# A nanobody against an FMN-binding protein

The target is an FMN-binding protein from Gammaproteobacteria.

Target sequence: MVREILGHKLGALRVRYWPRNGRSAWILEETGKEQPITVGLVVENGRLLRLSVLIYRESRGDEVRHPFFTDQFKGARLNGTRLDRSIDGVSGATLSVRALTRLAALALYFAGELP

Starting nanobody, numbered sequentially: QVQLQESGGGLVQAGGSLRLSCAASGGTISRYGLAWFRQAPGKAREFAAGITWDGRYTDYEDSVKGRFTISRDNAKNTMYLQMNSLKPEDTAVYYCAAIRVRGNIIFVNDPGYSYWGKGTQVTVSS

Predicted starting complex, target first:
């Protein structure tokens, strides 16, 4: 499942996780183009409440930090290994958009697998 | 549910070694991700080392990397922490922790873990 969501073989994913009464917060990291992107996610009842780009390390594509992009994730649910919606991209940030979309799916997946 | 008990702590001189054990009862650890946390005097409890449910992957805080080795023996229902080249800064209560998760994931913060041991004291004298 994790490999299907991330689209690559991986070692262990290092994660900060805060469960709380059907809501959980997650800090995850994935490489965009060349550098890691640190992302905060809040999940409740199988839905993404928020996605926030906490640290963005590339010189281009930092528009993915702005609400016009990140708000697309609000209310998203997991359908199989993918989100239940299409995420409109940001010019010059295709790999970052893919990384963020995959991390959103991963947070939804683990939130459903854990108490 | 699973219950955890640490052992192997004690007083040791700087440069020495200790091996901590975390024995589980009330359930098998074979489906659990496992970790060691430590709490130095006056500080918050912090992640030291983690190991995935199947033992394939480990992770360490920078301050212990190269000196500490986490391992598990599912047949003995026990996790270990081998601590070499000990320093006074390693003085802490060491806790084992578990979360029922099967996957390539290591939680590196306290709230990520559901089950905790009572701790074992490690004191490193200079």
């Amino acid at each position: 499942m994790v490999r299907e969501i991330l689209g690559h073989k991986l070692g262990a994913l290092r994660v900060r996780y805060w469960p709380r009464n059907g809501r959980s917060a997650w800090i995850l990291e994935e490489t965009g183009k060349e550098q890691p992107i640190t992302v905060g996610l809040v999940v409740e009842n199988g839905r993404l409440l928020r996605l926030s780009v906490l640290i963005y390390r590339e010189s281009r594509g930092d528009e993915v930090r702005h609400p016009f992009f990140t708000d697309q994730f609000k209310g998203a649910r997991l359908n199989g290994t993918r989100l239940d919606r299409s995420i409109d991209g940001v010019s010059g940030a295709t790999l970052s958009v893919r990384a963020l979309t995959r991390l959103a799916a991963l947070a939804l997946y683990f939130a459903g697998e854990l108490p | 549910q699973v219950q955890l008990q640490e052992s192997g702590g004690g007083l040791v001189q700087a440069g020495g070694s200790l091996r901590l054990s975390c024995a589980a009862s009330g359930g098998t650890i074979s489906r659990y991700g496992l970790a060691w946390f430590r709490q130095a005097p006056g500080k918050a409890r912090e992640f030291a080392a983690g190991i995935t449910w199947d033992g394939r992957y480990t992770d360490y805080e920078d301050s212990v990397k190269g000196r500490f080795t986490i391992s598990r023996d599912n047949a003995k229902n026990t996790m270990y922490l081998q601590m070499n080249s000990l320093k006074p800064e390693d003085t802490a209560v060491y806790y084992c922790a578990a979360i029922r998760v099967r996957g390539n994931i290591i939680f590196v913060n306290d709230p990520g873990y559901s089950y905790w041991g009572k701790g074992t004291q490690v004191t490193v004298s200079s």

None of these binders has been made or tested; all structures and outcomes are computed.

## CDR3 and the target's surface from V15 to W26 and L114

Suppose V101R enters the binder. What happens to its predicted binding?

Result: It weakens greatly against the incumbent, the best design so far, here the starting sequence. V101 in CDR3 packs against target L114, whereas the charged arginine finds no steady partner. Binder F107 also loses L114, suggesting that a shared hydrophobic patch is disturbed.

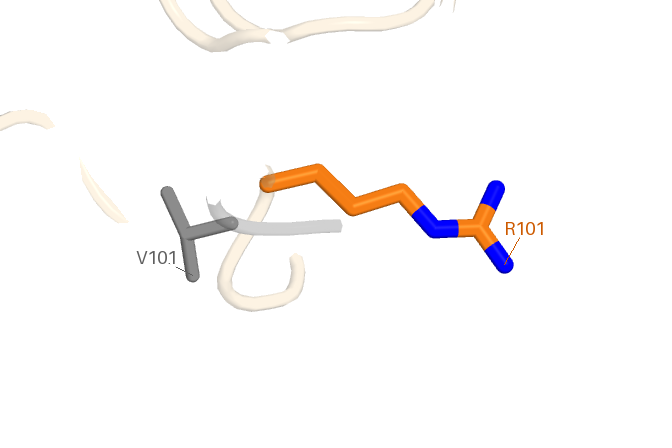
V101R, with the old binder overlaid on the new pose and no target residue near enough to draw; close-ups show old side chains gray, new ones orange and target residues blue. These views use one predicted model apiece and draw its polar contacts as dashes; the text counts only contacts that most of the models share.

Does F107H cost any predicted binding?

Result: Yes, a great deal. F107 in CDR3 rests against target V15, Y17, W26 and L114. With histidine, the complex cannot be modelled reliably. A smaller, more polar ring probably suits this hydrophobic surface poorly.

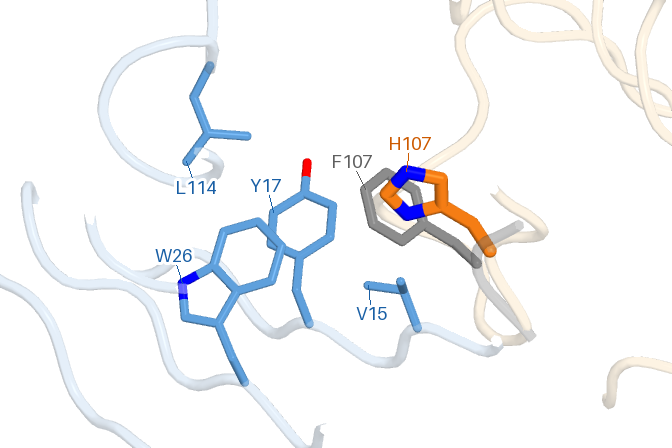
F107H with target V15, Y17, W26 and L114.

Would you expect N109F to loosen the binder's hold?

Result: Yes, the predicted hold loosens sharply. N109 in CDR3 packs against target R16 and hydrogen-bonds to the backbone of target Y17. Phenylalanine's side chain cannot form that bond, which may be why no dependable pose emerges.

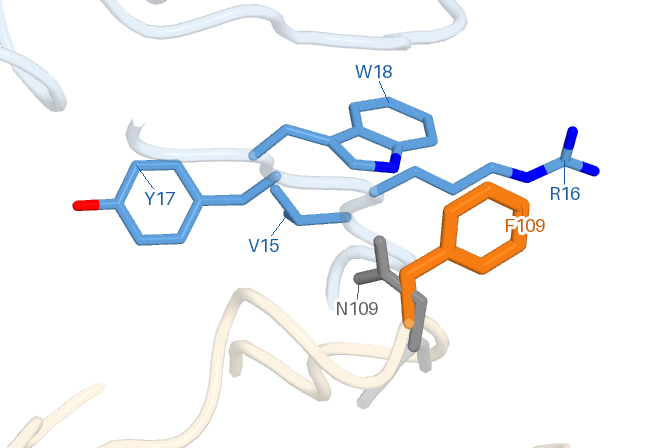
N109F with target V15, R16, Y17 and W18.

What is the binding consequence of F107Y?

Result: Greatly reduced predicted binding. Tyrosine keeps this CDR3 position on target V15 and Y17 but loses W26 and L114, although binder N104 gains contact with target A12. As with histidine, added polarity seems unwelcome here.

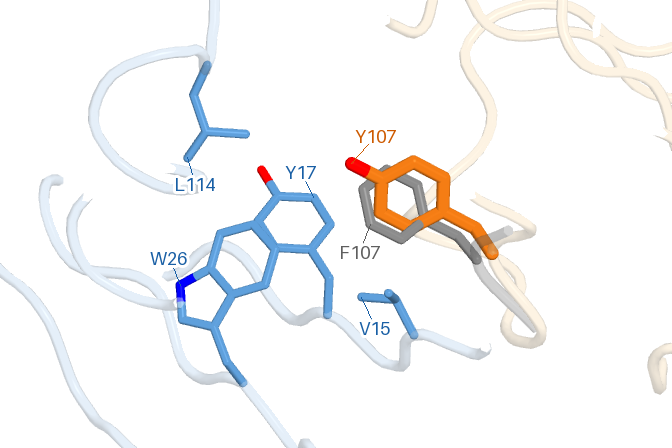
F107Y with target V15, Y17, W26 and L114.

## CDR2

Where does the R56K candidate stand relative to the incumbent?

Result: About level in predicted binding, so the incumbent stays. Neither arginine nor lysine at this CDR2 position touches the target steadily, and the mutation preserves the positive charge.

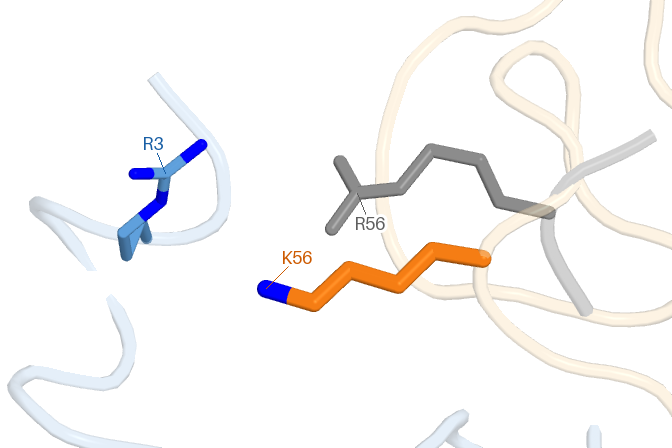
R56K with target R3.

## CDR3 along the target strand at L13

Suppose the binder carries I106L. How does its binding respond?

Result: It is predicted to weaken. Both residues pack against target A12 and form backbone hydrogen bonds with target L13 and V15, so the contacts do not explain the loss. Isoleucine's beta-branched side chain may better support this extended stretch of CDR3.

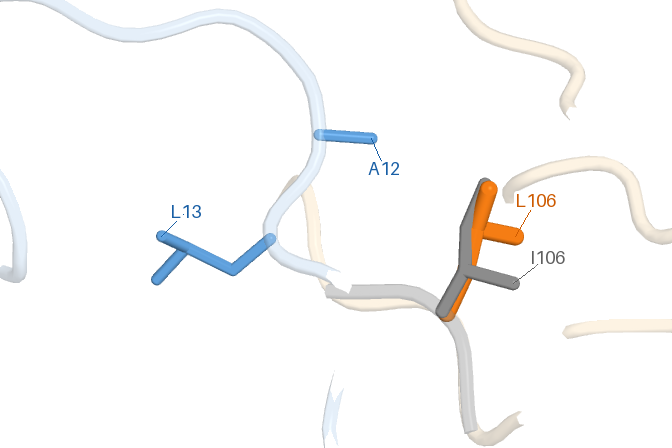
I106L with target A12 and L13.

Does N104G carry a cost in binding?

Result: Yes, predicted binding falls. The backbone hydrogen bond from this CDR3 position to target L13 survives, leaving no lost contact to blame. Glycine may make the loop too flexible.

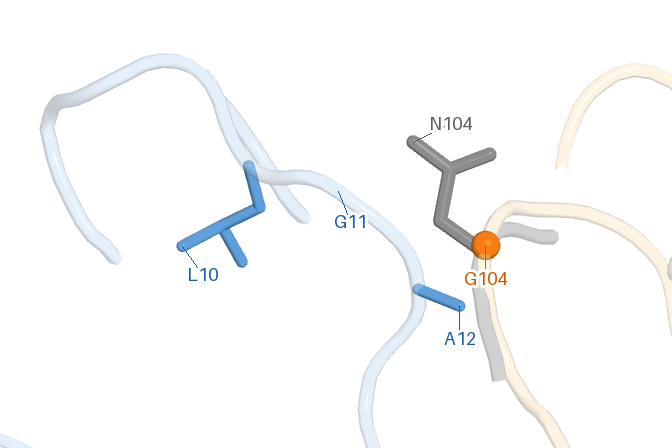
N104G with target L10, G11 and A12.

## CDR3 near target Y17, F110 and L114

Would you expect G112T to loosen the hold on the target?

Result: Yes, the predicted loss is large. G112 in CDR3 only grazes target Y17, yet threonine leaves the binder without a reliable pose. The loop may need glycine's small size or unusual backbone freedom.

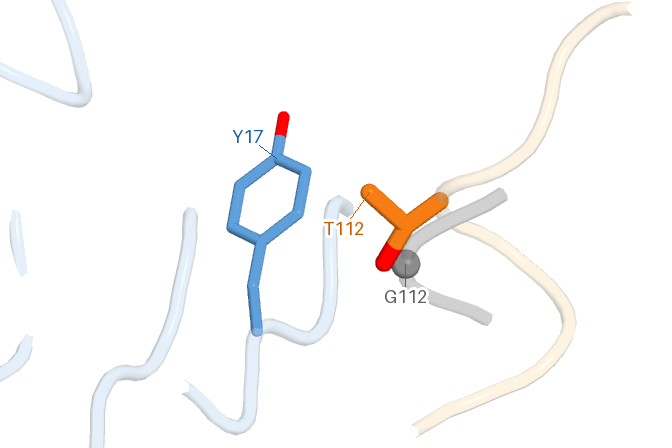
G112T with target Y17.

How would you summarise the effect of G112L?

Result: Much weaker predicted binding. Hydrophobic leucine might in principle build on glycine's faint contact with target Y17, but again no trustworthy pose results. Threonine's polarity is therefore unlikely to be the whole problem.

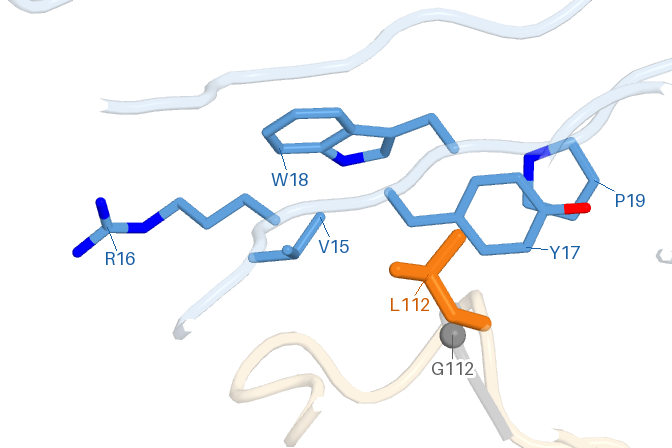
G112L, overlaid on the earlier design's pose, with target V15, R16, Y17, W18 and P19.

Where does I105T place the binder against the incumbent?

Result: Behind it in predicted binding. I105 in CDR3 packs against target V15 and the helix residue F110, while threonine keeps only V15. Both side chains are beta-branched, so the loss plausibly reflects reduced hydrophobic surface.

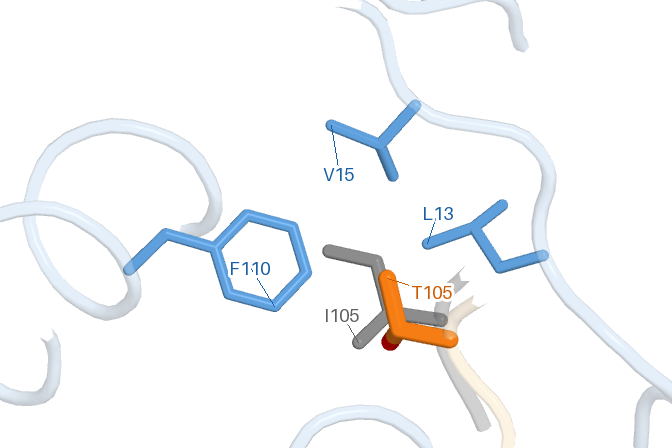
I105T with target L13, V15 and F110.

Suppose R100I is introduced. What becomes of binding?

Result: It is expected to weaken. Arginine and isoleucine at this CDR3 position both merely brush target L114, so the contacts offer no explanation. Arginine may contribute through its charge or by supporting the loop.

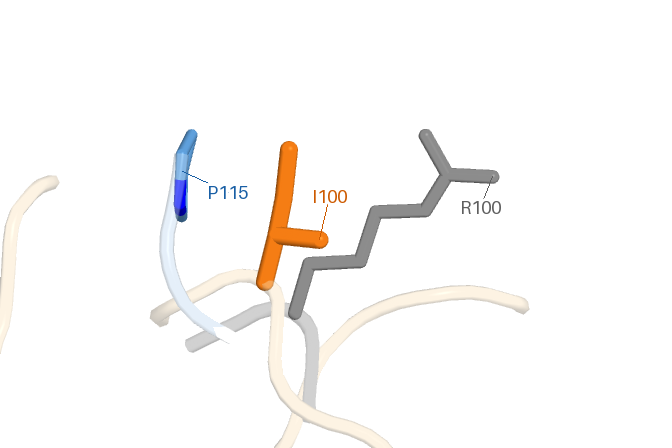
R100I with target P115.

Does G112R give up any binding?

Result: Yes, the computed loss is severe. Replacing the CDR3 glycine beside target Y17 again yields no credible pose. Polar, hydrophobic and charged replacements all fare alike, suggesting little tolerance for a side chain here.

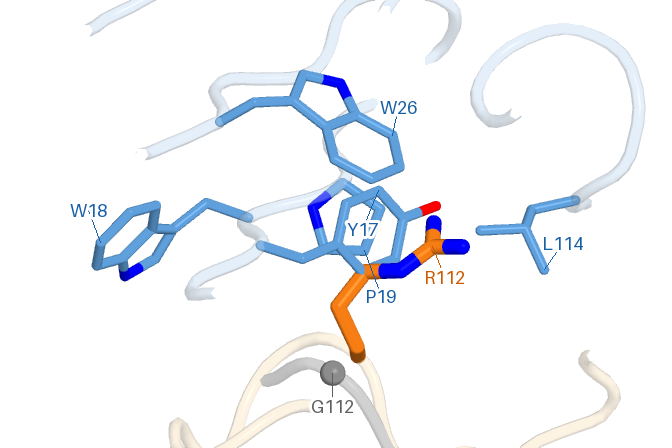
G112R, overlaid on the earlier design's pose, with target Y17, W18, P19, W26 and L114.

## CDR3 along target L13 to P19

Would you expect N104F to slacken the binder's grip?

Result: Yes, the modelled grip loosens. Like glycine, phenylalanine preserves the backbone bond from CDR3 to target L13, so the contacts leave the decline unexplained. With smaller and larger replacements both behind, asparagine's compact polar side chain may be what suits this spot.

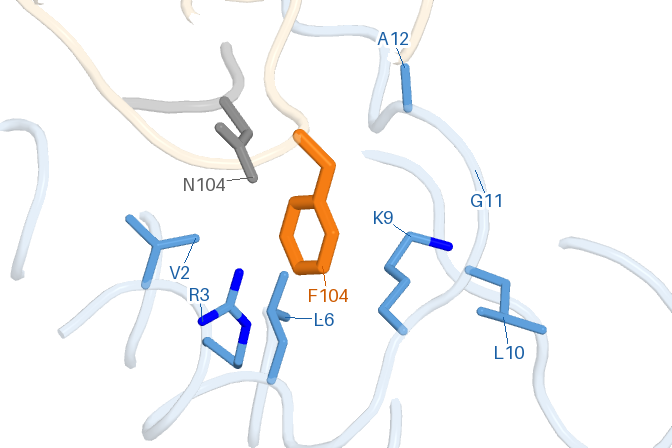
N104F with target V2, R3, L6, K9, L10, G11 and A12.

What does N109Q mean for binding?

Result: A large predicted reduction. Glutamine keeps the amide but adds a carbon to its reach, and no reliable pose is found. Together with N109F, this suggests that CDR3 needs asparagine's precise geometry to lie against target R16 and bond to the backbone of Y17.

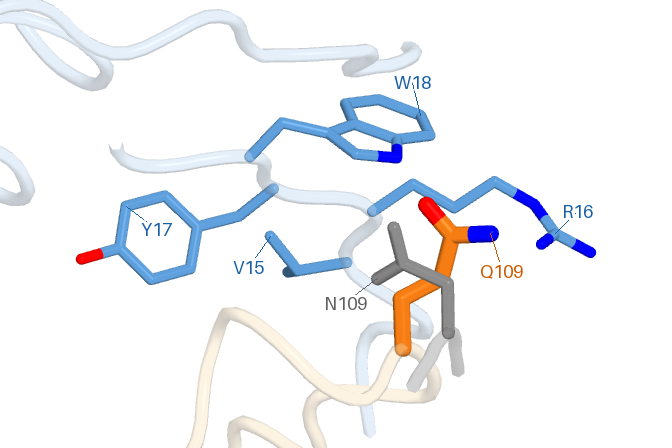
N109Q with target V15, R16, Y17 and W18.

How does the P111F candidate compare with the incumbent?

Result: Roughly level in predicted binding, so it is not carried forward. P111 in CDR3 packs against target W18. Phenylalanine adds target Y17 and P19, and binder I105 gains target V2. The broader contact brings no clear benefit, perhaps because proline's rigidity is lost.

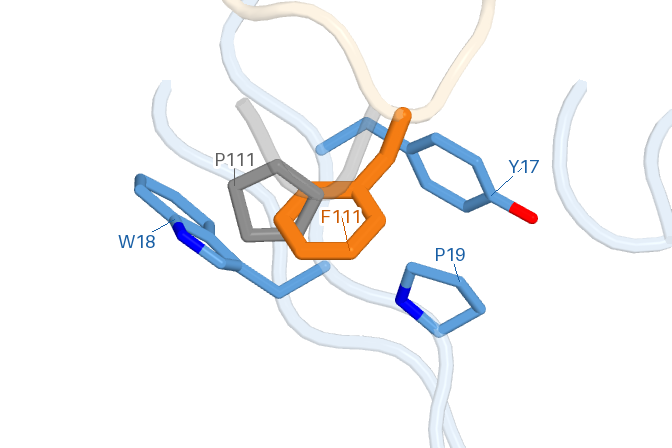
P111F with target Y17, W18 and P19.

Suppose I105V is made in the binder. Which way does binding move?

Result: It is predicted to improve, and this candidate becomes the incumbent. Valine keeps this CDR3 position on target V15 and F110 and adds L13. It is shaped like threonine but wholly nonpolar, so a compact hydrophobic side chain appears to fit best among those tried.

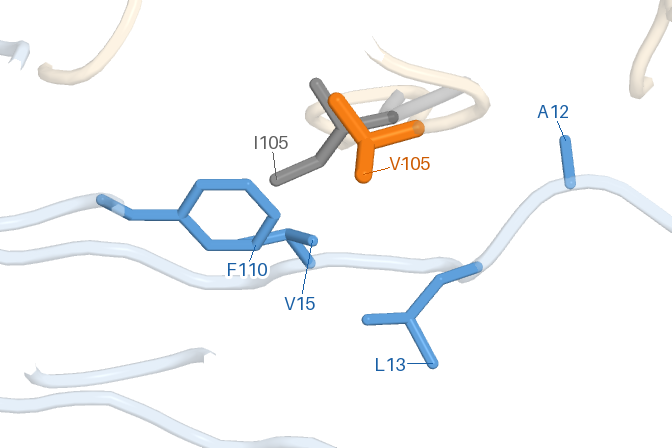
I105V with target A12, L13, V15 and F110.

Does adding V108W to the I105V incumbent cost any binding?

Result: No, predicted binding rises, and the mutation is kept. At this CDR3 position, both valine and tryptophan pack against target R14 and R16 and form a backbone hydrogen bond with V15. Unchanged partners do not explain the gain, but the broad indole ring may cover the arginines better and allow cation–π interactions.

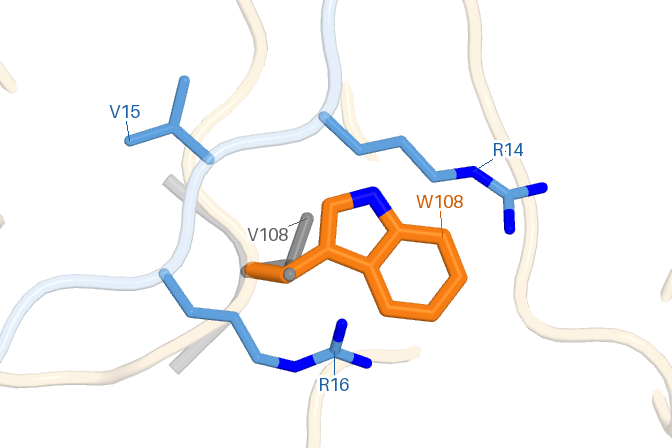
V108W with target R14, V15 and R16.

## What the target wants from a binder

The best design overall is I105V+V108W. Its predicted binding is far better than that of the starting nanobody, and its interface is modelled with confidence.

Final sequence: QVQLQESGGGLVQAGGSLRLSCAASGGTISRYGLAWFRQAPGKAREFAAGITWDGRYTDYEDSVKGRFTISRDNAKNTMYLQMNSLKPEDTAVYYCAAIRVRGNVIFWNDPGYSYWGKGTQVTVSS

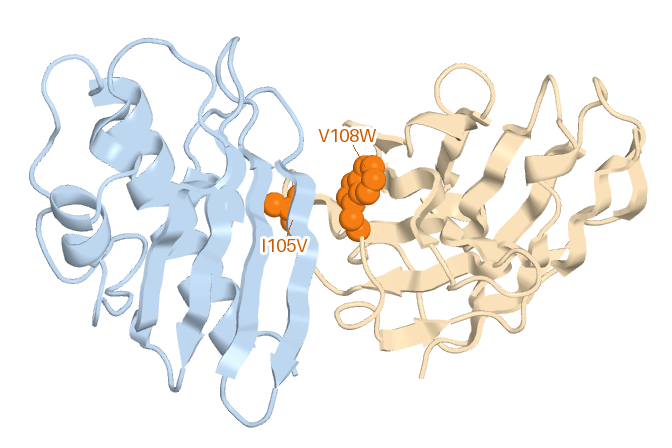
The whole final complex, with the target pale blue, the binder pale orange and the side chains that differ from the start as orange spheres.

The predictions favor a CDR3 that pairs with the target's strand, using backbone hydrogen bonds from binder N104, I106 and W108 to target L13 and V15. Asparagine is preferred at both ends of this stretch. In the final model, N104 bonds to the backbone of target G11, and N109 to that of target Y17. Isoleucine is preferred over leucine at binder 106.

Nonpolar side chains are favored against the target's hydrophobic patch. Binder V101 now meets target F110, V105 meets L13 and F110, and F107 spans V15, Y17, W26, F110 and L114. Against target R14 and R16, tryptophan is preferred over valine at binder 108. CDR2 adds Y57 against target G11 and A12, and a salt bridge from D59 to target R14, though neither position is varied here.

The predictions argue most strongly against adding charge or polarity at binder 101 or 107, enlarging N109, or giving G112 a side chain. They also disfavor threonine at 105, isoleucine at 100, and glycine or phenylalanine at 104. Lysine at 56 and phenylalanine at 111 appear tolerated, with no clear gain.